# Antibody mutations against a Halobacterial output domain-containing protein

The target is a Halobacterial output domain-containing protein from Natrialbaceae.

Target sequence, possibly a single domain: MNTLINADDSSTAVTSAITADWDADTENTPVYAIVFAVAEAEGVDPVDLPPLYETIDPEALNDLLSSRDDSTVATVEFEYAGYAVTVSGEGTVTVRSDSP

Starting antibody Fv, with its heavy (H:) and light (L:) chains each numbered sequentially: VH: QVQLQQSGPRLVRPSQTLSLTCAISGDSIDMRFFLWSWIRQSPSRGLEWLGRTQYKSEWNNYYAVSVKSRITVNPDTSRNQFTLQLNSVTPEDTALYYCARIDLLLYSRSALEYWGQGTLVTVSS VL: QSALTQPASVSGSPGQSITISCTGTSSDIGGYNYVSWYQQHPDKAPKVLLYDVSYRRSGVSSRFSGSKSGNTASLTISGLQAEDQADYHCSSLDDDDRLVFGGGTKLTVL

Modelled complex:
């Protein structure tokens, strides 16, 4: 899991952002990348997070982003465990805390 | 595509050791959020959970009380597989044996999401 | 003997709704929300339909729903179809974090 602290949001107070990669051809699926990145942001074990399936269907999300027939899927955005999550079809997960 | 492929002998003599293998493709066995389980099924007992192994910095095993004294589950990371070893078998151990996976991140702690094809093991002289 | 009690068989006609019960104790179904339901066609491995009482596995029809009250969990199949004819198993974790199953229910579609 690749993790970066990024402060490119110039309009707000201190914002923490974690960036991770996902890859359709490996075990590092969109869902795992999301859960690991949010767990890192929250400072907890991934199994202690609220279950992702209460927020979004994990198999459907993986299928949507990993589809080779739908290369035009650009971005999925949702809130999970109090974080803003952005997942790109290009292999990037960004997790932001919107709390000041 | 995750697949669990089972292998092992179909006939075992009483008092011997039953040994079955579950080979995994599509995921690595040592990801720490998987529980790798053995379950068996017979007409008289239905489905019966036997035990599981989990990698969490080291391999940790947990077994059903009914078989705890006779069972070992052995992971093999280099072959991406895990085995069931049940000692001192009797005809009551005759059953259809399955391996299965629980994914603690995607689903419930108790949801056996992927199953092997099953291996019917007969214990008979 | 099974740790959880299910009826041995249930039947219904196409289009009807049926319910399969799964009864345990306060040490399993009554104490926790780790109830799962499996469908098993002849000569096939079981497939998980529902987990955590009421959540459907991705791709499972909304005709399948789950609930629980006290020590009893229920699987309801609405709009019964011929392909629903199968064995159905419930499971739960218990106080010792061990997985326990019901005895199974054979559903016949008339």

All structures and binding outcomes here are computed predictions, and none has been measured.

## Step 1: valine in place of H:Phe34, arginine in place of L:Asp52

Q: How do these CDR-H1 and CDR-L2 mutations compare with the starting design?

A: The variant is predicted to bind worse, so the starting design remains the current lead. Originally, H:Phe34 rests against target Tyr32, and L:Asp52 hydrogen-bonds to target Tyr53. Arginine cannot accept a hydrogen bond as aspartate does, which may matter, but the variant has no reliable pose to check.

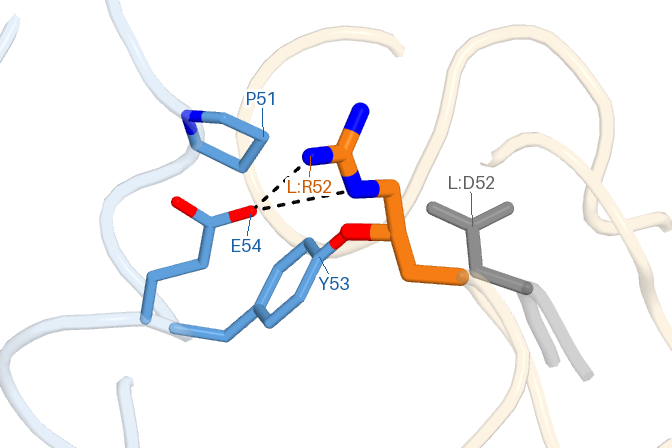
Arginine in place of L:Asp52 near target Pro51, Tyr53 and Glu54, with the old side chain gray, the new one orange and target residues blue. In every panel, a dashed line is a polar contact in that particular model; the discussion ignores those that don't recur across predictions.

## Step 2: serine in place of H:Asp103, lysine in place of L:Ser58

Q: What follows when CDR-H3 loses an acid and CDR-L2 gains a base?

A: The pair comes out behind in the prediction. In the current lead, H:Asp103 touches and hydrogen-bonds to target Tyr32, while L:Ser58 lies against target Glu59. The new contacts are uncertain, though serine may be a poor substitute for the carboxylate.

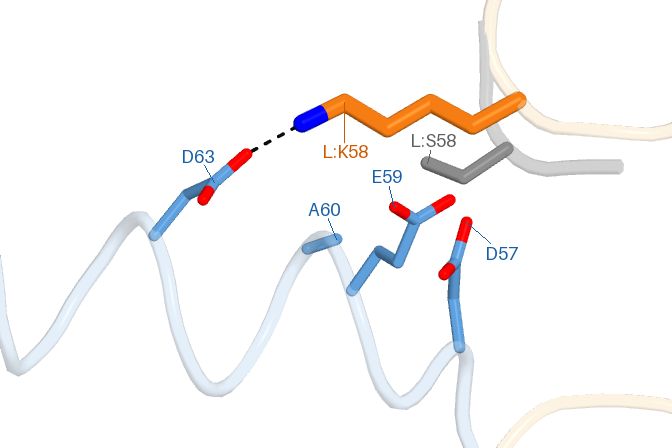
Lysine in place of L:Ser58, with target Asp57, Glu59, Ala60 and Asp63.

## Step 3: glutamate in place of H:Ser28, isoleucine in place of H:Asp103

Q: How does an acid in CDR-H1 fare alongside a hydrophobic residue in CDR-H3?

A: By the model, this design is far less likely to bind. H:Ser28 forms hydrogen bonds with target Glu27, and H:Asp103 bonds to target Tyr32. No dependable pose emerges, but glutamate could repel target Glu27, and isoleucine's side chain cannot hydrogen-bond.

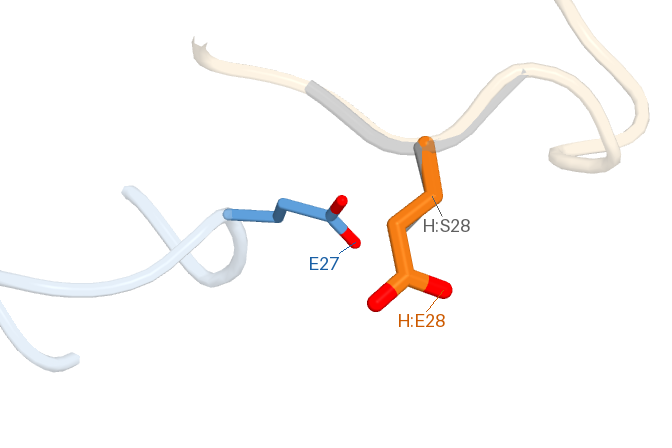
Glutamate in place of H:Ser28 beside target Glu27, with the variant overlaid on the earlier pose.

## Step 4: tyrosine in place of H:Phe34, leucine in place of L:Arg57

Q: What if CDR-H1 gains a hydroxyl and CDR-L2 loses a charge?

A: Predicted binding is worse. Beforehand, H:Phe34 contacts target Tyr32, and L:Arg57 forms a salt bridge with target Glu59. Tyrosine keeps the ring, whereas leucine cannot keep the bridge. Without a trustworthy structure, the cause stays open.

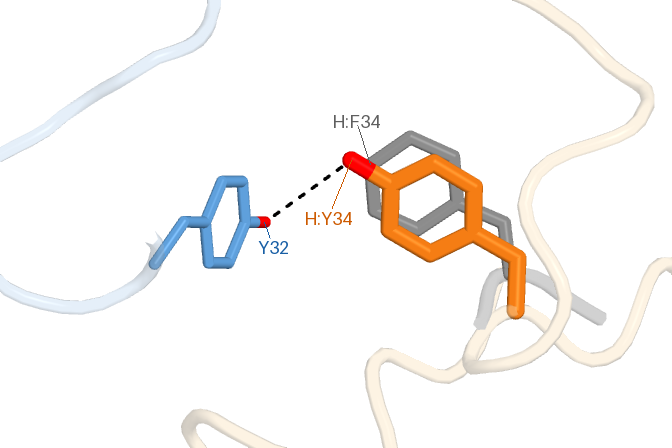
Tyrosine in place of H:Phe34, next to target Tyr32.

## Step 5: tyrosine in place of H:Leu105, phenylalanine in place of H:Tyr107

Q: How do these two aromatic substitutions in CDR-H3 fare?

A: They make binding less likely, by the model. H:Leu105 nestles among target Tyr32, Val35, Phe36, Pro46 and Val47, and H:Tyr107 hydrogen-bonds to target Glu59. Tyrosine may fit that hydrophobic patch poorly, and phenylalanine lacks a hydroxyl to donate. The variant's placement is too uncertain to confirm either idea.

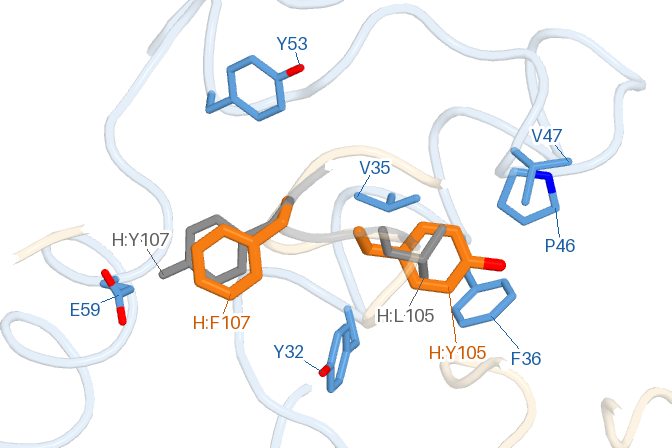
Tyrosine in place of H:Leu105 and phenylalanine in place of H:Tyr107, with target residues including Tyr32, Phe36, Val47 and Glu59.

## Step 6: proline in place of both H:Asp103 and L:Tyr55

Q: What do prolines do at these CDR-H3 and CDR-L2 positions?

A: The design falls far behind in the prediction. Proline can reproduce neither the side-chain bond from H:Asp103 to target Tyr32 nor the broad ring that L:Tyr55 lays against target Tyr53 and Glu54. It may also distort the loops, although the new arrangement is unresolved.

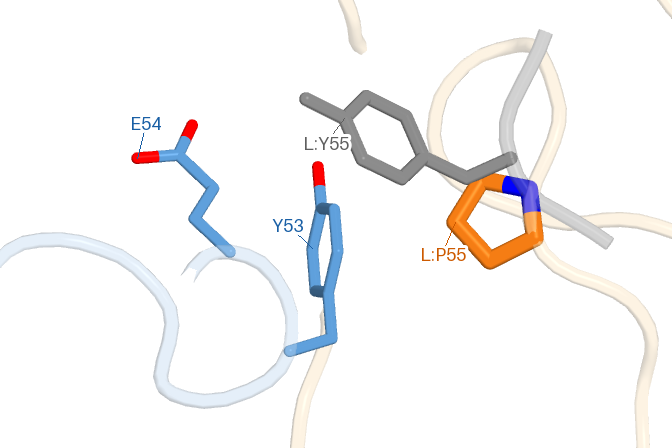
Proline in place of L:Tyr55, beside target Tyr53 and Glu54.

## Step 7: valine in place of H:Phe34, aspartate in place of H:Ser110

Q: What comes of a smaller residue in CDR-H1 and an extra acid in CDR-H3?

A: This variant is predicted to bind far better and becomes the current lead. H:Val34 only grazes target Tyr32, where phenylalanine packed, and neither residue at H:110 holds a lasting target contact. Elsewhere, H:Arg32 loses its salt bridge to target Asp45, and L:Asp52 nears the like-charged target Glu54. These contacts do not explain the gain.

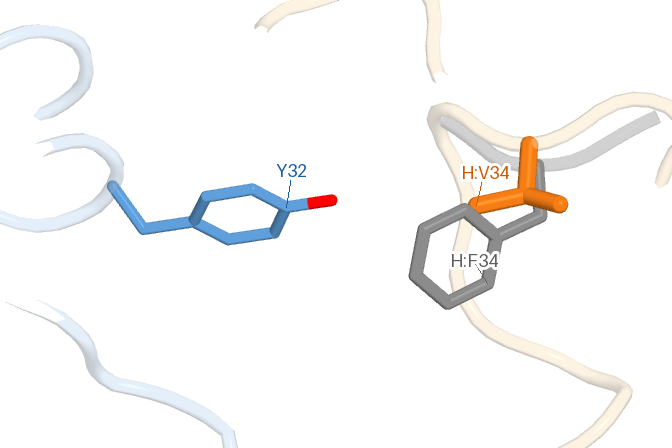
Valine in place of H:Phe34, with target Tyr32.

## Step 8: asparagine in place of H:Asp30, proline in place of L:Arg57

Q: What happens when CDR-H1 and CDR-L2 each lose a charge?

A: The prediction puts the variant behind the current lead. H:30 has no stable target contact before or after. L:Pro57 merely brushes target Glu59, where arginine formed a salt bridge, and H:Leu106 trades contact with target Tyr32 for target Pro58. Losing the bridge without gaining other polar contacts may contribute.

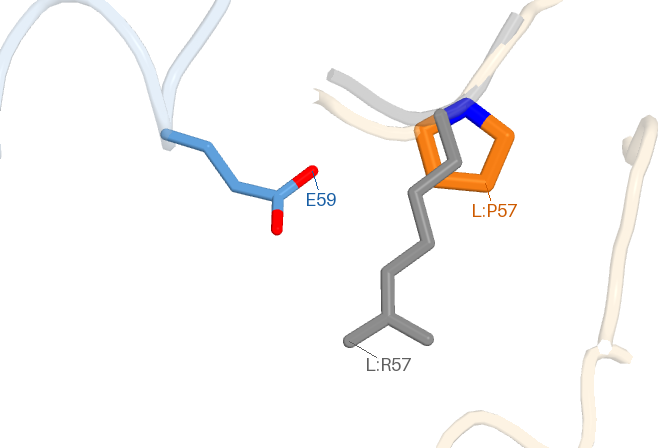
Proline in place of L:Arg57, near target Glu59.

## Step 9: histidine in place of both H:Leu105 and H:Tyr107

Q: How does CDR-H3 respond to two histidines?

A: Binding becomes far less likely, by the model. In the current lead, H:Leu105 occupies the hydrophobic patch, and H:Tyr107 touches and hydrogen-bonds to target Glu59. With no reliable new pose, one inference is that histidine is too polar for the first role and too short for the second.

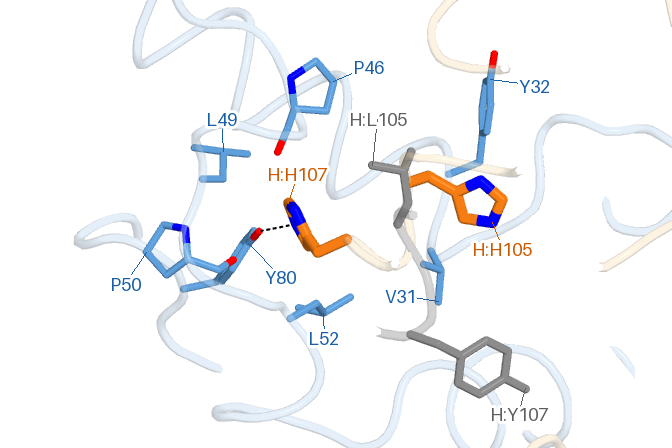
Histidine in place of H:Leu105 and H:Tyr107, with target residues including Val31, Tyr32, Pro46 and Leu52.

## Step 10: glutamine in place of H:Tyr107, phenylalanine in place of L:Tyr55

Q: What if one tyrosine gives way to an amide and another loses its hydroxyl?

A: The design is predicted to bind far worse. H:Tyr107 meets target Glu59, while L:Tyr55 leans on target Tyr53 and Glu54. Glutamine can donate a hydrogen bond but may lack the ring's reach and rigidity. The new contacts cannot be assigned with confidence.

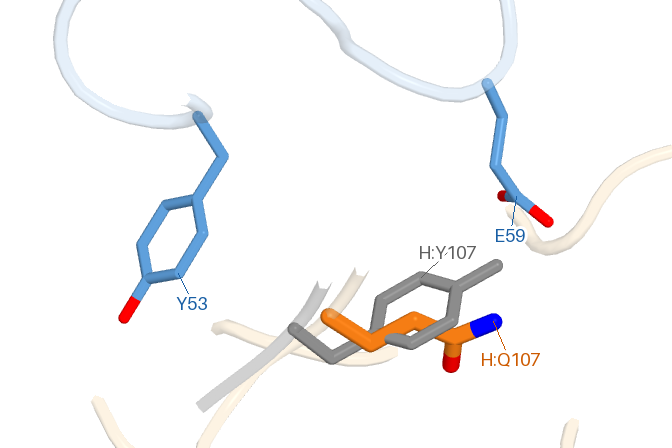
Glutamine in place of H:Tyr107, with target Tyr53 and Glu59.

## Step 11: phenylalanine in place of L:Tyr55, proline in place of L:Arg57

Q: How do these CDR-L2 mutations behave together?

A: They come out behind in the prediction. L:Phe55 preserves the packing against target Tyr53 and Glu54, but L:Pro57 gives up the salt bridge to target Glu59. H:Leu106 again exchanges target Tyr32 for target Pro58. The resemblance to step 8 suggests that proline has a cost in these two combinations.

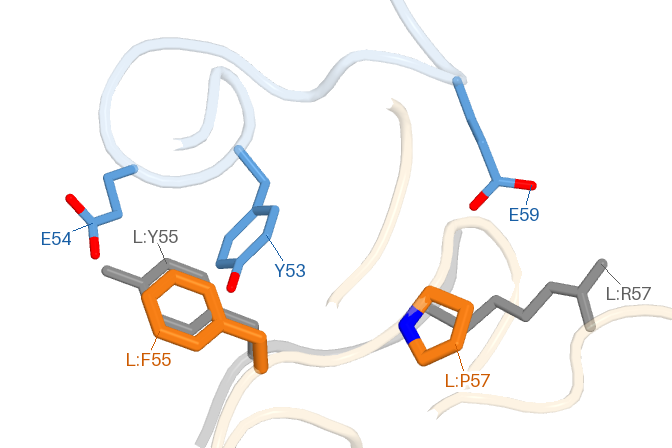
Phenylalanine in place of L:Tyr55 and proline in place of L:Arg57, with target Tyr53, Glu54 and Glu59.

## Step 12: proline in place of both H:Leu35 and H:Arg109

Q: What is the effect of a proline in each of CDR-H1 and CDR-H3?

A: By the model, the variant is far less likely to bind. Neither original residue consistently touches the target, and the new complex is poorly defined. Proline restricts the backbone and removes its amide hydrogen, so altered loop shape is a plausible cause.

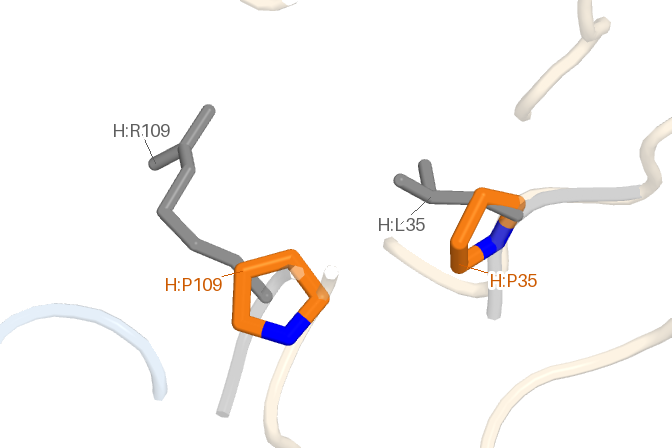
Proline in place of H:Leu35 and H:Arg109, overlaid on the earlier pose, with no target residue close enough to draw.

## Step 13: glutamate in place of H:Leu35, serine in place of L:Asp95

Q: What if CDR-H1 gains an acid while CDR-L3 loses one?

A: Predicted binding is about the same, and the current lead stays. Neither position makes a persistent target contact in either design. Tolerance of glutamate hints that step 12 reflects something other than simply losing the H:Leu35 side chain.

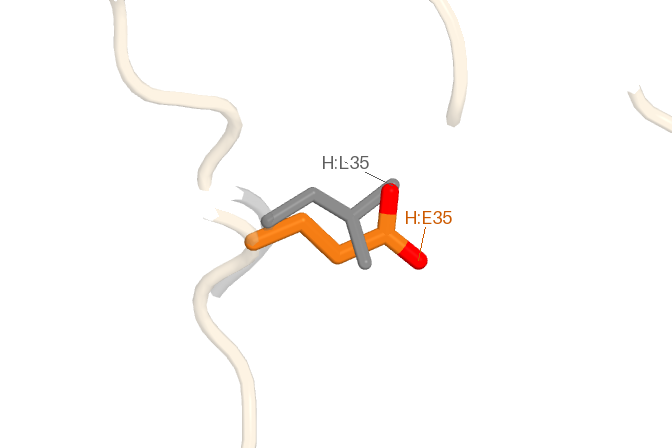
Glutamate in place of H:Leu35, with no target residue near enough to show.

## Step 14: glutamate in place of H:Arg32, proline in place of L:Arg57

Q: How does a charge reversal in CDR-H1 combine with the CDR-L2 proline?

A: The pair comes out ahead in the prediction, and both mutations enter the current lead. H:32 has no stable target contact either way. L:Pro57 gives up the bridge to target Glu59 and just grazes target Asp57.

CDR-H3 gains backbone-to-backbone hydrogen bonds, joining H:Leu105 to target Leu52 and H:Leu106 to target Tyr53, and H:Leu106 also packs against target Leu52. These gains may outweigh the lost hydrogen bond from H:Tyr107 to target Glu59 and the lost packing of H:Met31 with target Glu27 and L:Tyr55 with target Glu54. Since the same proline falls behind in steps 8 and 11, glutamate or the combination probably makes the difference.

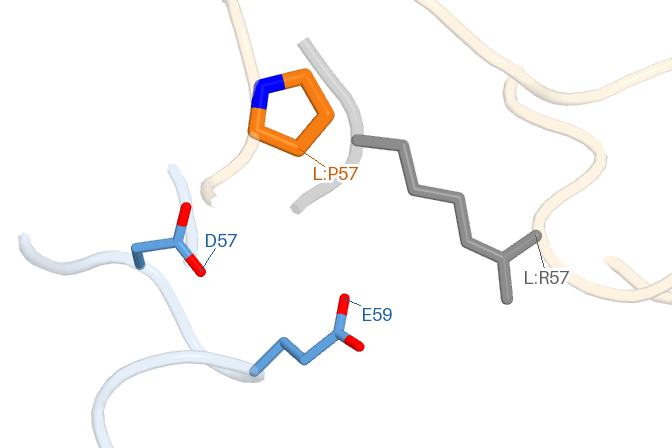
Proline in place of L:Arg57, with target Asp57 and Glu59.

## Step 15: asparagine in place of H:Lys56, valine in place of H:Leu106

Q: What do shorter side chains do in CDR-H2 and CDR-H3?

A: The result is predicted to bind far worse. H:Lys56 only skims target Asp45 and Val47, but H:Leu106 contacts target Val31, Tyr32, Leu52 and Pro58 and bonds to the backbone of target Tyr53. Valine, shorter and branched nearer the backbone, may disrupt that fit, though no firm pose shows this.

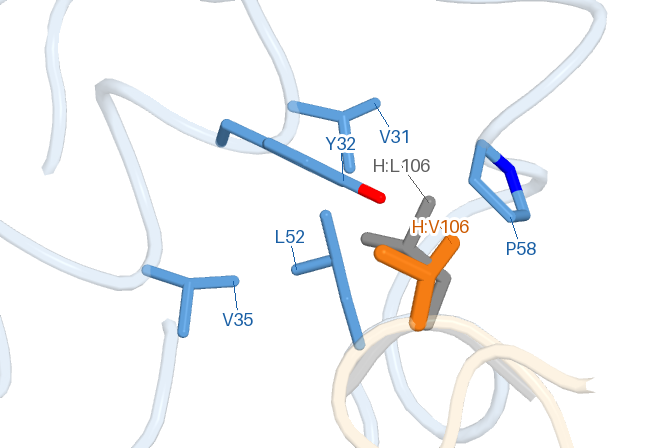
Valine in place of H:Leu106, among target Val31, Tyr32, Val35, Leu52 and Pro58.

## Step 16: arginine in place of H:Ile29, tyrosine in place of H:Val34

Q: What do two larger side chains do in CDR-H1?

A: The design is more likely to bind, by the model, and becomes the current lead. H:Ile29 has no lasting target contact, whereas H:Arg29 hydrogen-bonds to the backbone of target Glu27 and lies against target Tyr32 and Phe36. Its long chain and flat, polar tip plausibly suit both roles. H:Tyr34 lightly touches target Tyr32, where valine makes no consistent contact.

H:Leu105 regains packing with target Tyr32, and H:Tyr107 its bond to target Glu59. Meanwhile, H:Met31 leaves target Tyr32, and L:Ser58 loses a backbone hydrogen bond with target Asp57. Neither mutation can be credited alone.

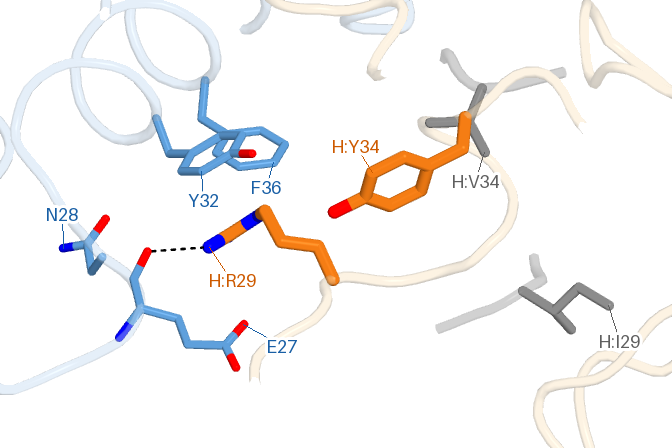
Arginine in place of H:Ile29 and tyrosine in place of H:Val34 near target Glu27, Asn28, Tyr32 and Phe36, with the old binder overlaid on the new pose.

## Step 17: isoleucine in place of both H:Arg29 and H:Leu105

Q: What happens when a CDR-H1 reversion accompanies a leucine isomer in CDR-H3?

A: The variant comes out behind in the prediction, so neither mutation is kept. H:Ile29 loses arginine's contacts. H:Ile105 retains most of the hydrophobic patch but loses target Phe36 and the backbone bond to target Leu52. Either loss could contribute.

The pose also shifts. Among other changes, H:Lys56 gains a salt bridge to target Asp45, while H:Ser28 loses its backbone hydrogen bond with target Glu27 and H:Leu106 leaves target Val31.

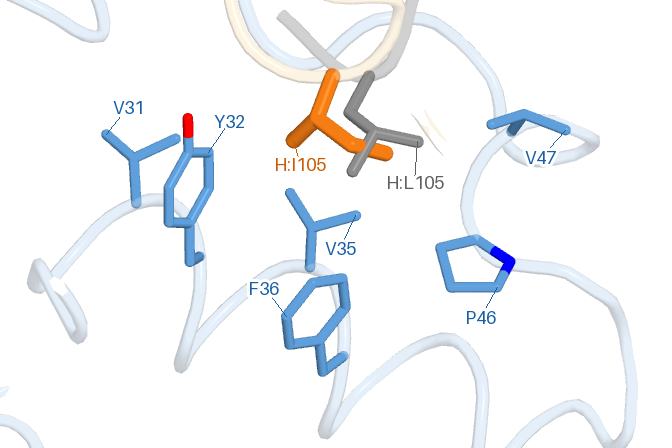
Isoleucine in place of H:Leu105, with target Val31, Tyr32, Val35, Phe36, Pro46 and Val47.

## The final design

The overall best is the design from step 16, predicted to bind far better than the start, with a confidently modelled interface. It carries H:Arg29, H:Glu32, H:Tyr34, H:Asp110 and L:Pro57.

Final sequence: VH: QVQLQQSGPRLVRPSQTLSLTCAISGDSRDMEFYLWSWIRQSPSRGLEWLGRTQYKSEWNNYYAVSVKSRITVNPDTSRNQFTLQLNSVTPEDTALYYCARIDLLLYSRDALEYWGQGTLVTVSS VL: QSALTQPASVSGSPGQSITISCTGTSSDIGGYNYVSWYQQHPDKAPKVLLYDVSYRPSGVSSRFSGSKSGNTASLTISGLQAEDQADYHCSSLDDDDRLVFGGGTKLTVL

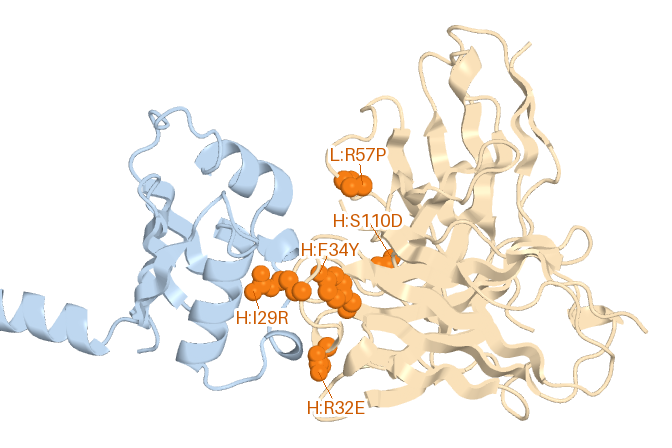
The whole final complex, with the target pale blue, the binder pale orange and side chains that differ from the start as orange spheres.

## What this target wants from a binder

The predictions favor leucines at H:105 and H:106. Together they cover target Val31, Tyr32, Val35, Phe36, Pro46, Val47 and Pro58 and pair with the backbone of target Leu52 and Tyr53. Beside them, aromatic H:Phe33 and the long H:Arg29 both meet target Phe36.

Around this core, the favored designs supply hydrogen-bond partners: small H:Ser28 for target Glu27, acidic H:Asp103 for target Tyr32, and hydroxyl-bearing H:Tyr107 and L:Ser58 for target Glu59. Target Tyr53 bonds to L:Asp52 and packs against L:Tyr51 and L:Tyr55. Acids at H:32 and H:110 accompany predicted gains without steady contacts, while outcomes at H:34 and L:57 vary with the accompanying mutation.

The predictions argue against replacing either core leucine, even with a similar residue, and against removing H:Asp103 or H:Tyr107. They also disfavor the variants with an added acid beside target Glu27 or proline in CDR-H3. Because every step changes two residues, each preference for a single position remains an inference.